Researcher: The target is a phycobilisome protein from Bacillaceae, possibly just one domain of it: MNLLEKEKIVEKLFVRFYEEYPDLERFGENGKKRTKEDINYHFQYMETAYSLLNKKVFHDYIIWLSEVLETRGVGRQLLYINLEWIAQELQVLDETEEIGFFLEILAEGMELIKSSNQGE

The starting binder is an antibody Fv: VH: EVQLQQSGAELVKPGASVKLSCTASGFSSPSASIHWVKQRPEKGLEWIGRIYSYFKTAKYDPKFQDKATITADTSSNTAYLQLSSLTSEDTAVYYCAGGKFFSFAYWGQGTTLTVSS VL: DIQMTQSPASLSASVGETVTITCRASGNIDGKLAWYQQKQGKSPQLLVYNADNLFDGVPSRFSGSGSGTQYSLKINSLQPEDFGSYYCQHTLSLPPTFGGGTKLEIK

In silico complex, binder last:
């Protein structure tokens, strides 16, 4: 994926998170740094899954991160929203095979988070 | 195994609209895209567009942007192709297809649409 | 958009012969090319993806090759069941356009 497009999406979503979820300020400046890092990690895991043609790379990452965020009191719902917003941004781009792959694993990741909530 | 089952043949008059369906079964992933392909005699295969049923968002070849509307019902694993303002140029076999991203490993059986006075 | 030019438009050959069908892309598609077989009255069937990977269950007498803008499908030792139409398709991006097709007739 083009580095400049990715950086624009990361910055846009970081700003959107703090506008729509102002309670995230309770985690301070370390929370802001982590939020931006997590968005970058979502892209890195998607790119790695694509390069290896292995969806499990992203699925396992999402399962793990979902549990970490729930345990730390951040909530797995914010991860779901993050994936949803990434998918929205990708859908306005010219669609390559890579973008199509990302959209599929984002949907699968969102369903994995949703299933975790229902199984509780 | 993945199977795509399409609705039956249609005979319609010019100017009308029609809605074709494609029901998927045996999916290992709920996120797979469904694509629609038109085939006229002597014209070969033309990609119309695709939908992700999870996001319910469609993209189209520009040639079909004003002709086709693709929708999905996730609860029934069904995608739809609606064709409007039908003319004789819309007489064709319509396939739904999916799998391996843009390399279509699975095809429906096809739906024959005839537009005739 | 990338346009696919396929040749020949029709081909006649005997059982046991080897044939080659070619496909040219209007721009580089980086090996993102699929081949399909369509028998009369039936849906297309995937033969090859990513230029040279045989799809499951496809006989080994079929092979794909090529890179950049030039791609080929080769059928060794033609069998009677190989009669039909063949299509290439680029799979790089939307729209994933098809070639015009090749009608293969067995003598």
């Amino acid at each position: 994926m083009n580095l400049l497009e990715k950086e624009k999406i990361v910055e846009k979503l970081f700003v959107r998170f703090y506008e729509e979820y102002p309670d995230l300020e309770r985690f301070g400046e370390n929370g802001k740094k982590r939020t931006k890092e997590d968005i970058n990690y979502h892209f890195q895991y998607m790119e790695t899954a694509y390069s290896l043609l292995n969806k499990k790379v992203f699925h396992d990452y999402i399962i793990w991160l979902s549990e970490v965020l729930e345990t730390r009191g951040v909530g797995r719902q914010l991860l779901y929203i993050n994936l949803e917003w990434i998918a929205q941004e990708l859908q306005v781009l010219d669609e390559t095979e890579e973008i199509g792959f990302f959209l599929e694993i984002l949907a699968e990741g969102m369903e994995l988070i949703k299933s975790s909530n229902q199984g509780e | 195994e993945v199977q795509l089952q399409q609705s039956g043949a249609e005979l319609v008059k010019p100017g009308a609209s029609v809605k074709l369906s494609c029901t998927a079964s045996g999916f290992s992933s709920p996120s797979a895209s469904i694509h629609w392909v038109k085939q006229r005699p002597e014209k070969g295969l033309e990609w119309i567009g695709r939908i992700y049923s999870y996001f319910k968002t469609a993209k189209y070849d520009p040639k079909f942007q004003d002709k086709a509307t693709i929708t999905a019902d996730t609860s029934s694993n069904t995608a739809y192709l609606q064709l409007s303002s039908l003319t004789s140029e819309d007489t064709a076999v319509y396939y739904c297809a999916g799998g391996k991203f843009f390399s279509f490993a699975y095809w429906g059986q096809g739906t024959t649409l005839t537009v005739s006075s | 958009d990338i346009q696919m030019t396929q040749s020949p438009a029709s081909l006649s050959a005997s059982v046991g012969e080897t044939v080659t069908i070619t496909c040219r892309a209007s721009g580089n598609i980086d090996g993102k090319l699929a081949w399909y077989q369509q028998k009369q009255g039936k849906s297309p069937q995937l033969l090859v993806y990513n230029a040279d990977n045989l799809f499951d269950g496809v006989p080994s007498r079929f092979s794909g090759s090529g890179s950049g803008t030039q791609y080929s499908l080769k059928i060794n030792s033609l069998q009677p069941e190989d009669f039909g139409s063949y299509y290439c398709q680029h799979t790089l991006s939307l729209p994933p356009t098809f070639g015009g097709g090749t009608k293969l007739e067995i003598k």

Where do they meet?

Modeller: On a mostly helical face of the target. Its A87, L103, A107 and M110 form a hydrophobic patch, flanked by Q91, E104 and E108, and a nearby loop carries E95 and T96, leading into E97. Heavy-chain CDR-H2 covers the patch, while both antibody chains meet the acidic stretch. Numbering runs sequentially along each chain. All structures and binding effects here are computed predictions, with no experimental measurements behind them.

Researcher: The first round is heavy-chain F55->Y. The phenylalanine rests against the target's A87, L103, A107 and M110. True or false: the mutant no longer binds as well as the starting design.

Modeller: False; it is predicted to bind better, and becomes the best design so far. Tyrosine keeps those contacts, reaches Q91 and hydrogen-bonds to the backbone of L103 and A107. Heavy-chain Y54 also gains a hydrogen bond to the target's E111. The ring probably preserves the hydrophobic fit while its hydroxyl adds a polar anchor.

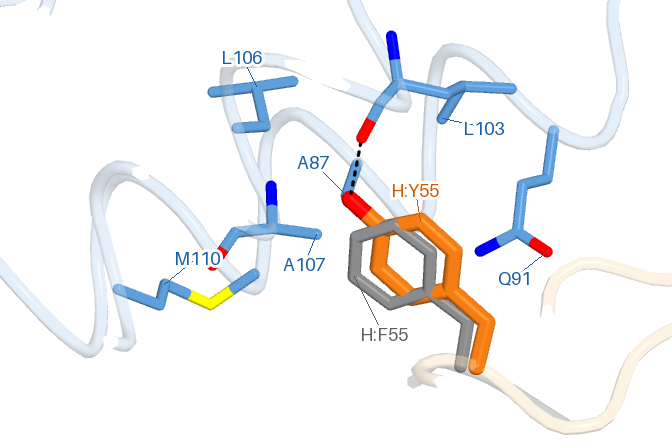
Heavy-chain F55->Y, with the old side chain gray, the new one orange, and target residues including A87, Q91, L103, A107 and M110 blue. Here and below, any dashes link polar atoms that lie close in one sampled model; a bond that most other predictions lack is treated as absent in the text.

Researcher: Heavy-chain P30, in CDR-H1, has no stable contact with the target. Briefly: P30->A and binding?

Modeller: No predicted effect, so proline stays. Alanine only grazes the target's A107, apparently too lightly to matter.

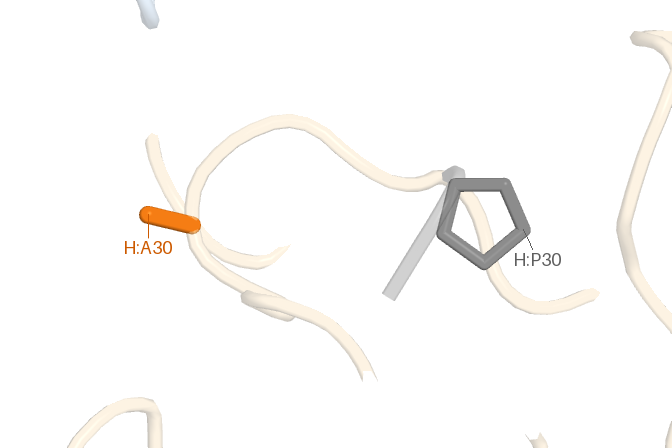
Heavy-chain P30->A, with the old binder laid onto the new pose and no target residue close enough to draw.

Researcher: Heavy-chain Y54, in CDR-H2, lies against the target's A107, M110 and E111, and hydrogen-bonds to E111. What happens to affinity with Y54->F?

Modeller: Predicted affinity rises, and this mutation is carried forward. Phenylalanine touches the same residues without the hydrogen bond. The ring seems to be what counts here, and the hydroxyl may have cost more in shedding water than its bond repaid.

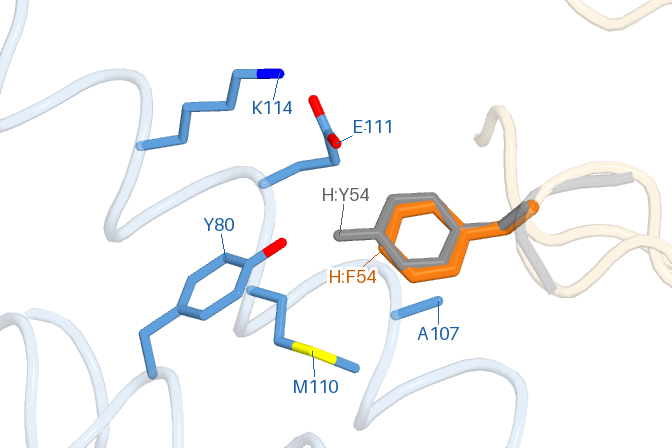
Heavy-chain Y54->F near the target's Y80, A107, M110 and E111.

Researcher: Heavy-chain S31 touches the target's E104 and E108 and hydrogen-bonds to E108. True or false: S31->P makes a weaker binder.

Modeller: False; modelled binding barely shifts, and the best design so far is unchanged. Proline makes no lasting contact, and heavy-chain S29 also loses a hydrogen bond to E108. However, heavy-chain A32 now meets the target's E104, and heavy-chain Y52 settles against E95. The gains may offset the losses, or those exposed bonds may be worth little.

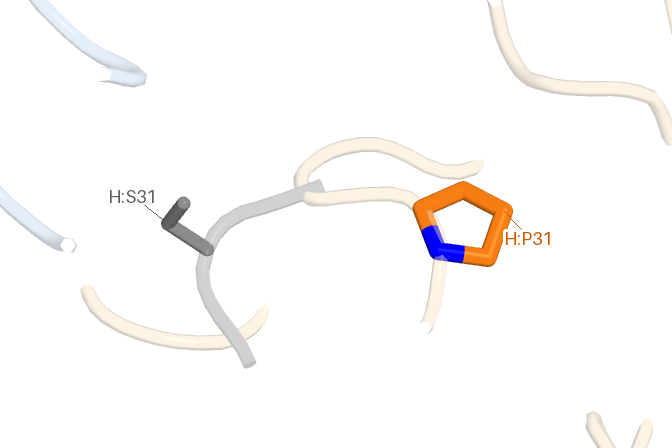
Heavy-chain S31->P, with the old binder overlaid on the new pose and no target residue near enough to show.

Researcher: Light-chain L92, in CDR-L3, makes a backbone-to-backbone hydrogen bond with the target's E97. Does L92->H give a better or a worse binder?

Modeller: Neither; it is predicted to stay comparable, and leucine remains. Histidine makes the same bond, which needs only the main chain, so the side chain probably matters little.

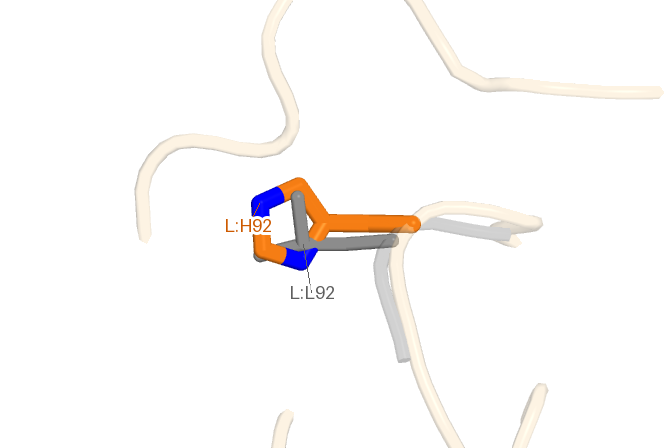
Light-chain L92->H, with no target residue close enough to draw.

Researcher: Next door, light-chain S93 rests on the target's T96. True or false: with S93->A, the antibody no longer binds as well as the best design so far.

Modeller: False; it is expected to bind just as well, though the mutation is not adopted. Alanine still rests on T96, suggesting that the serine hydroxyl is dispensable.

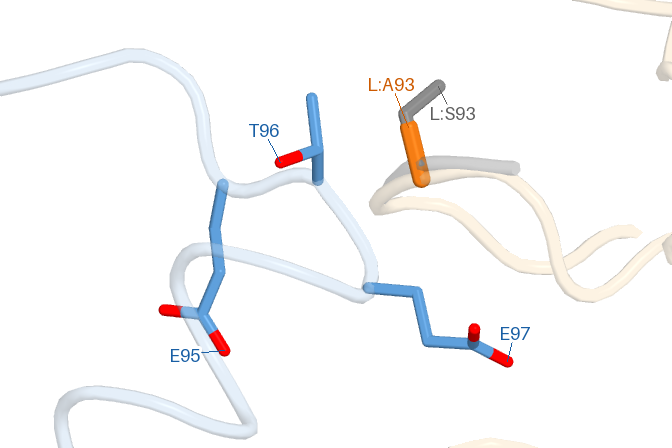
Light-chain S93->A beside the target's E95, T96 and E97.

Researcher: Heavy-chain Y55 contacts the target's A87, Q91, L103, A107 and M110, with hydrogen bonds to the backbone of L103 and A107. Briefly: Y55->H and binding?

Modeller: It severely impairs predicted binding, so tyrosine stays. Histidine still touches L103 and A107 and bonds to the L103 backbone, but loses the rest. Light-chain K32 also stops packing against the target's E97. A smaller, more polar ring probably cannot fill the hydrophobic patch.

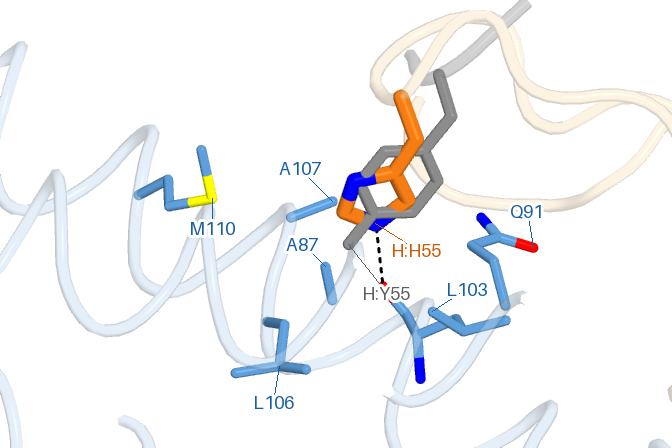
Heavy-chain Y55->H among the target's A87, Q91, L103, A107 and M110.

Researcher: This round combines heavy-chain S31->P/F101->V. The serine touches the target's E104 and bonds to E108, while the phenylalanine, in CDR-H3, lies against the target's E97, F101 and E104. What happens to affinity?

Modeller: Computed affinity rises, and both mutations join the best design so far. Valine contacts the target's E97, G100 and F101, letting go of E104. Proline again loses the serine's contacts, with the same shifts around it as before, and heavy-chain Y52 additionally loses its hydrogen bond to the target's G100 backbone.

Since S31->P alone made no difference, valine is the likelier cause, though it may depend on the proline. A compact side chain may fit better over the helix at G100, where glycine allows a close approach.

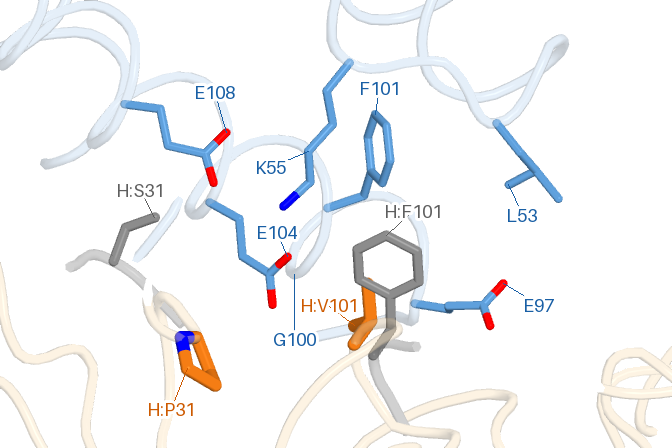
Heavy-chain S31->P/F101->V, with target residues including E97, G100, F101, E104 and E108.

Researcher: Heavy-chain A32 now touches the target's E104. True or false: A32->S weakens binding.

Modeller: False; predicted binding hardly moves, and alanine is retained. Serine keeps the E104 contact and adds a hydrogen bond to the target's E108. Water may satisfy that glutamate about as well.

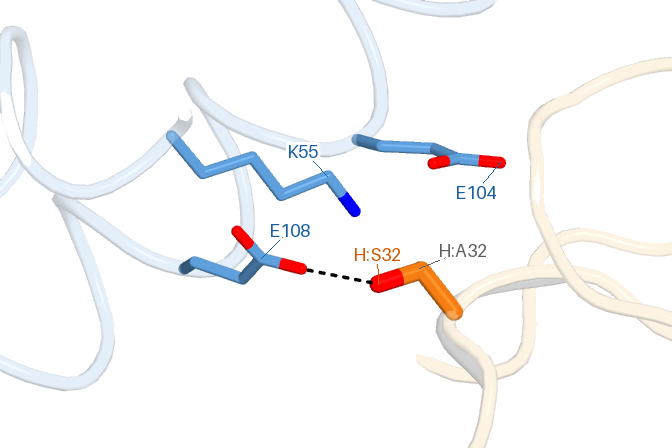
Heavy-chain A32->S near the target's K55, E104 and E108.

Researcher: Light-chain S93->A comes up again on the updated design, where serine still touches the target's T96. Better or worse?

Modeller: Neither; the prediction is comparable, so serine stays. Alanine again keeps the T96 contact, and either small residue seems sufficient.

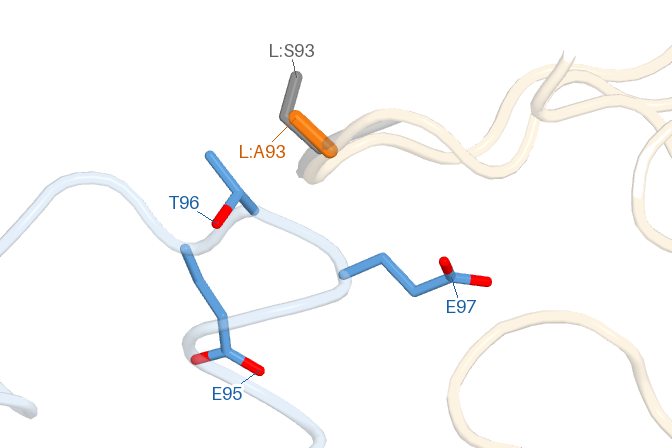
Light-chain S93->A in the updated design, beside the target's E95, T96 and E97.

Researcher: Now Y55->D/S93->K, on the heavy chain and light chain respectively. The tyrosine covers the target's hydrophobic patch and bonds to its backbone, and the serine touches T96. True or false: this no longer binds as well as the best design so far.

Modeller: True; it is predicted to bind less well, and both mutations are dropped. Aspartate makes only a hydrogen bond to the target's Q91, while lysine still touches T96. The neighbours adjust: heavy-chain R50 bonds to Q91, heavy-chain Y52 regains the G100 backbone but stops packing on E95, and heavy-chain F54 trades E111 for A87.

Replacing a ring with a short, charged group on a hydrophobic surface is the likely problem, consistent with the histidine result. Neither mutation appears alone, though, so lysine may share the blame.

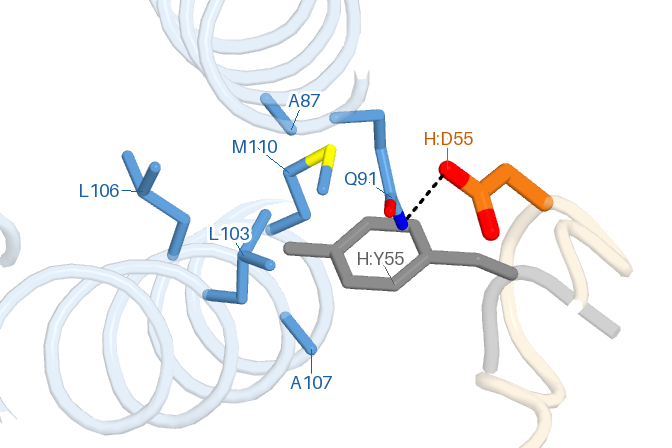
Heavy-chain Y55->D facing the target's A87, Q91, L103, A107 and M110.

Researcher: Heavy-chain P30 still has no regular partner on the target. Briefly: P30->A and binding, now that its neighbour is proline?

Modeller: No effect in the model, and it is not kept. Alanine finds no partner either, so this position appears to lie outside the working interface.

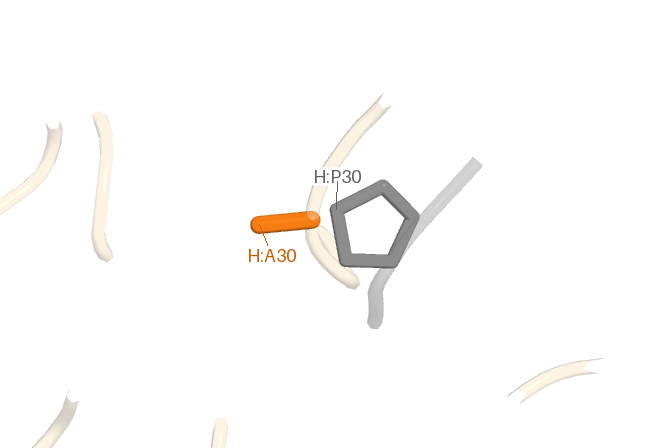
Heavy-chain P30->A in the updated design, with no target residue near enough to show.

Researcher: Next is A32->S/L92->H. Heavy-chain A32 touches the target's E104, and light-chain L92 pairs with the backbone of E97. What happens to affinity?

Modeller: Predicted affinity holds steady, and neither is carried forward. Serine again keeps E104 and bonds to E108, and histidine preserves the backbone pairing. Each was neutral separately, and they show no sign of cooperating.

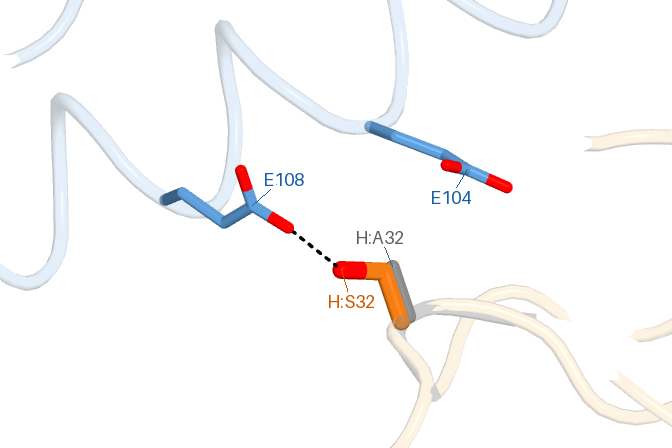
Heavy-chain A32->S beside the target's E104 and E108.

Researcher: Heavy-chain F102, in CDR-H3, lies along the target's E95, T96 and E97. True or false: F102->S makes a weaker binder.

Modeller: True; it is predicted to be much weaker, so phenylalanine stays. Serine reaches only E97, and light-chain S93 loses its contact with the target's T96. Even this acidic stretch offers backbone and side-chain carbons for a ring to lie on. Removing the ring probably leaves a gap and loosens the neighbouring light-chain contact.

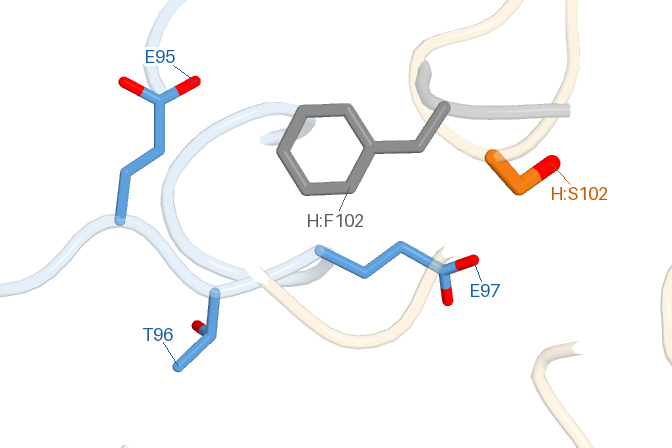
Heavy-chain F102->S against the target's E95, T96 and E97.

Researcher: Heavy-chain S28, in CDR-H1, makes no persistent contact with the target. Is S28->D a better or a worse binder?

Modeller: Neither; computed binding is similar, and serine remains. Aspartate makes no contact either, so its charge is probably too far from the target's glutamates to matter.

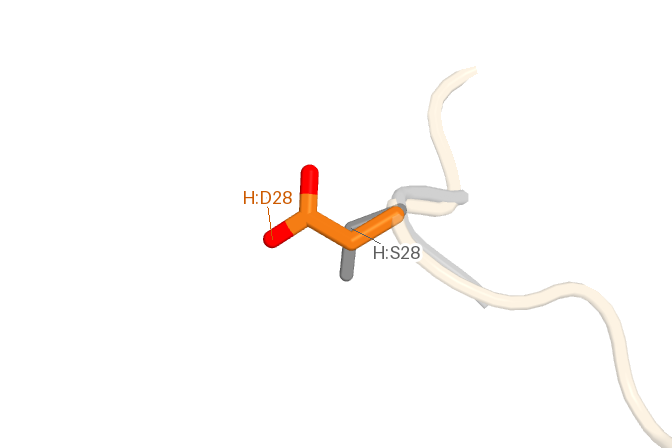
Heavy-chain S28->D, with no target residue close enough to draw.

Researcher: Then heavy-chain S28->D/S29->I, where neither serine currently holds on to the target. True or false: the antibody no longer binds as well as the best design so far.

Modeller: False; it is expected to bind about as well, and the pair is set aside. Aspartate stays clear, while isoleucine reaches the target's E108 and L112, and heavy-chain F54 picks up Y80. Meanwhile, heavy-chain K59 loses its hydrogen bonds to the target's Q91 and L93 backbone. Gains at one edge may cancel losses at the other.

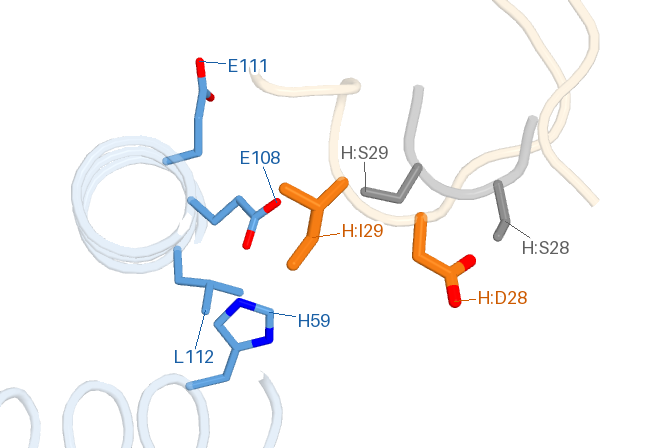
Heavy-chain S28->D/S29->I, with the target's H59, E108, E111 and L112.

Researcher: Light-chain N50, in CDR-L2, only brushes the target's L53 and E97. Briefly: N50->K and binding?

Modeller: No predicted effect, so asparagine stays. Lysine settles against L53 and forms a salt bridge with E97. Light-chain K32 already pairs with that glutamate, which may be why another positive charge adds little.

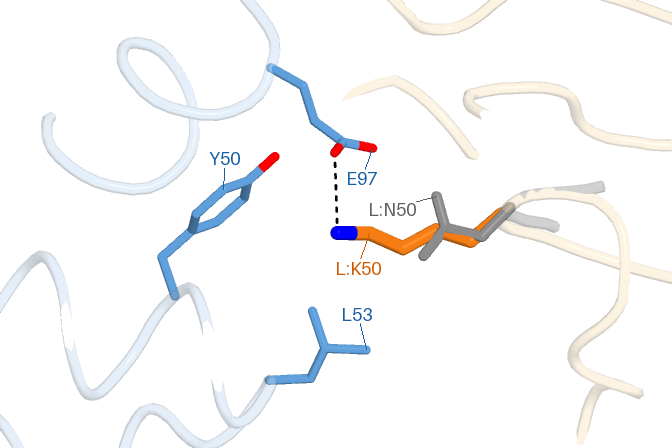
Light-chain N50->K near the target's Y50, L53 and E97.

Researcher: Which design is best overall?

Modeller: The one with heavy-chain S31->P/Y54->F/F55->Y/F101->V and the original light chain. It is predicted to bind far better than the starting design, with a confidently modelled interface. Its sequence is: VH: EVQLQQSGAELVKPGASVKLSCTASGFSSPPASIHWVKQRPEKGLEWIGRIYSFYKTAKYDPKFQDKATITADTSSNTAYLQLSSLTSEDTAVYYCAGGKVFSFAYWGQGTTLTVSS VL: DIQMTQSPASLSASVGETVTITCRASGNIDGKLAWYQQKQGKSPQLLVYNADNLFDGVPSRFSGSGSGTQYSLKINSLQPEDFGSYYCQHTLSLPPTFGGGTKLEIK

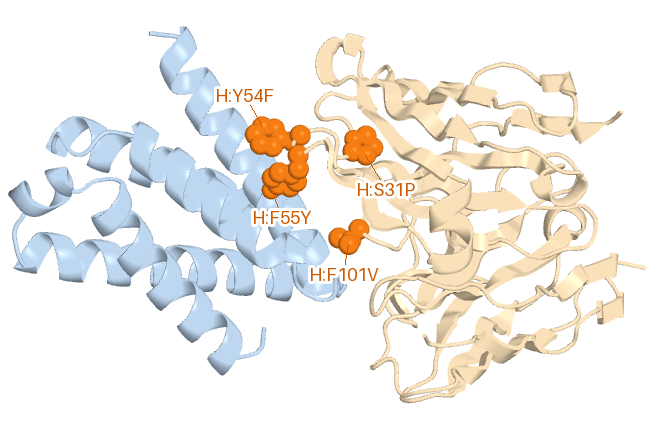
The final complex, with the target pale blue, the binder pale orange and the side chains that differ from the start as orange spheres.

Researcher: So what does this target want from a binder?

Modeller: The predictions favor aromatic rings on its hydrophobic patch. At heavy-chain 55 that means tyrosine, which spans A87, L103, A107 and M110 and bonds to the helix backbone. At heavy-chain 54, phenylalanine does better than tyrosine. In CDR-H3, they favor a compact valine at 101, at least alongside proline at 31, and a large ring at 102 over the target's E95 to E97.

Around that core, the final model pairs heavy-chain R50 and K59 with the target's E95, and light-chain K32 with E97. Heavy-chain Y52 also bonds to E95, and the backbone of light-chain 92 and 94 holds the same stretch. Apart from position 92, these were never varied, so their importance is inferred from contacts.

The predictions argue against smaller, polar replacements at heavy-chain 55 or 102. They also offer little reward for an extra hydrogen bond to E108 or another salt bridge to E97: on this surface, a close side-chain fit appears to count for more.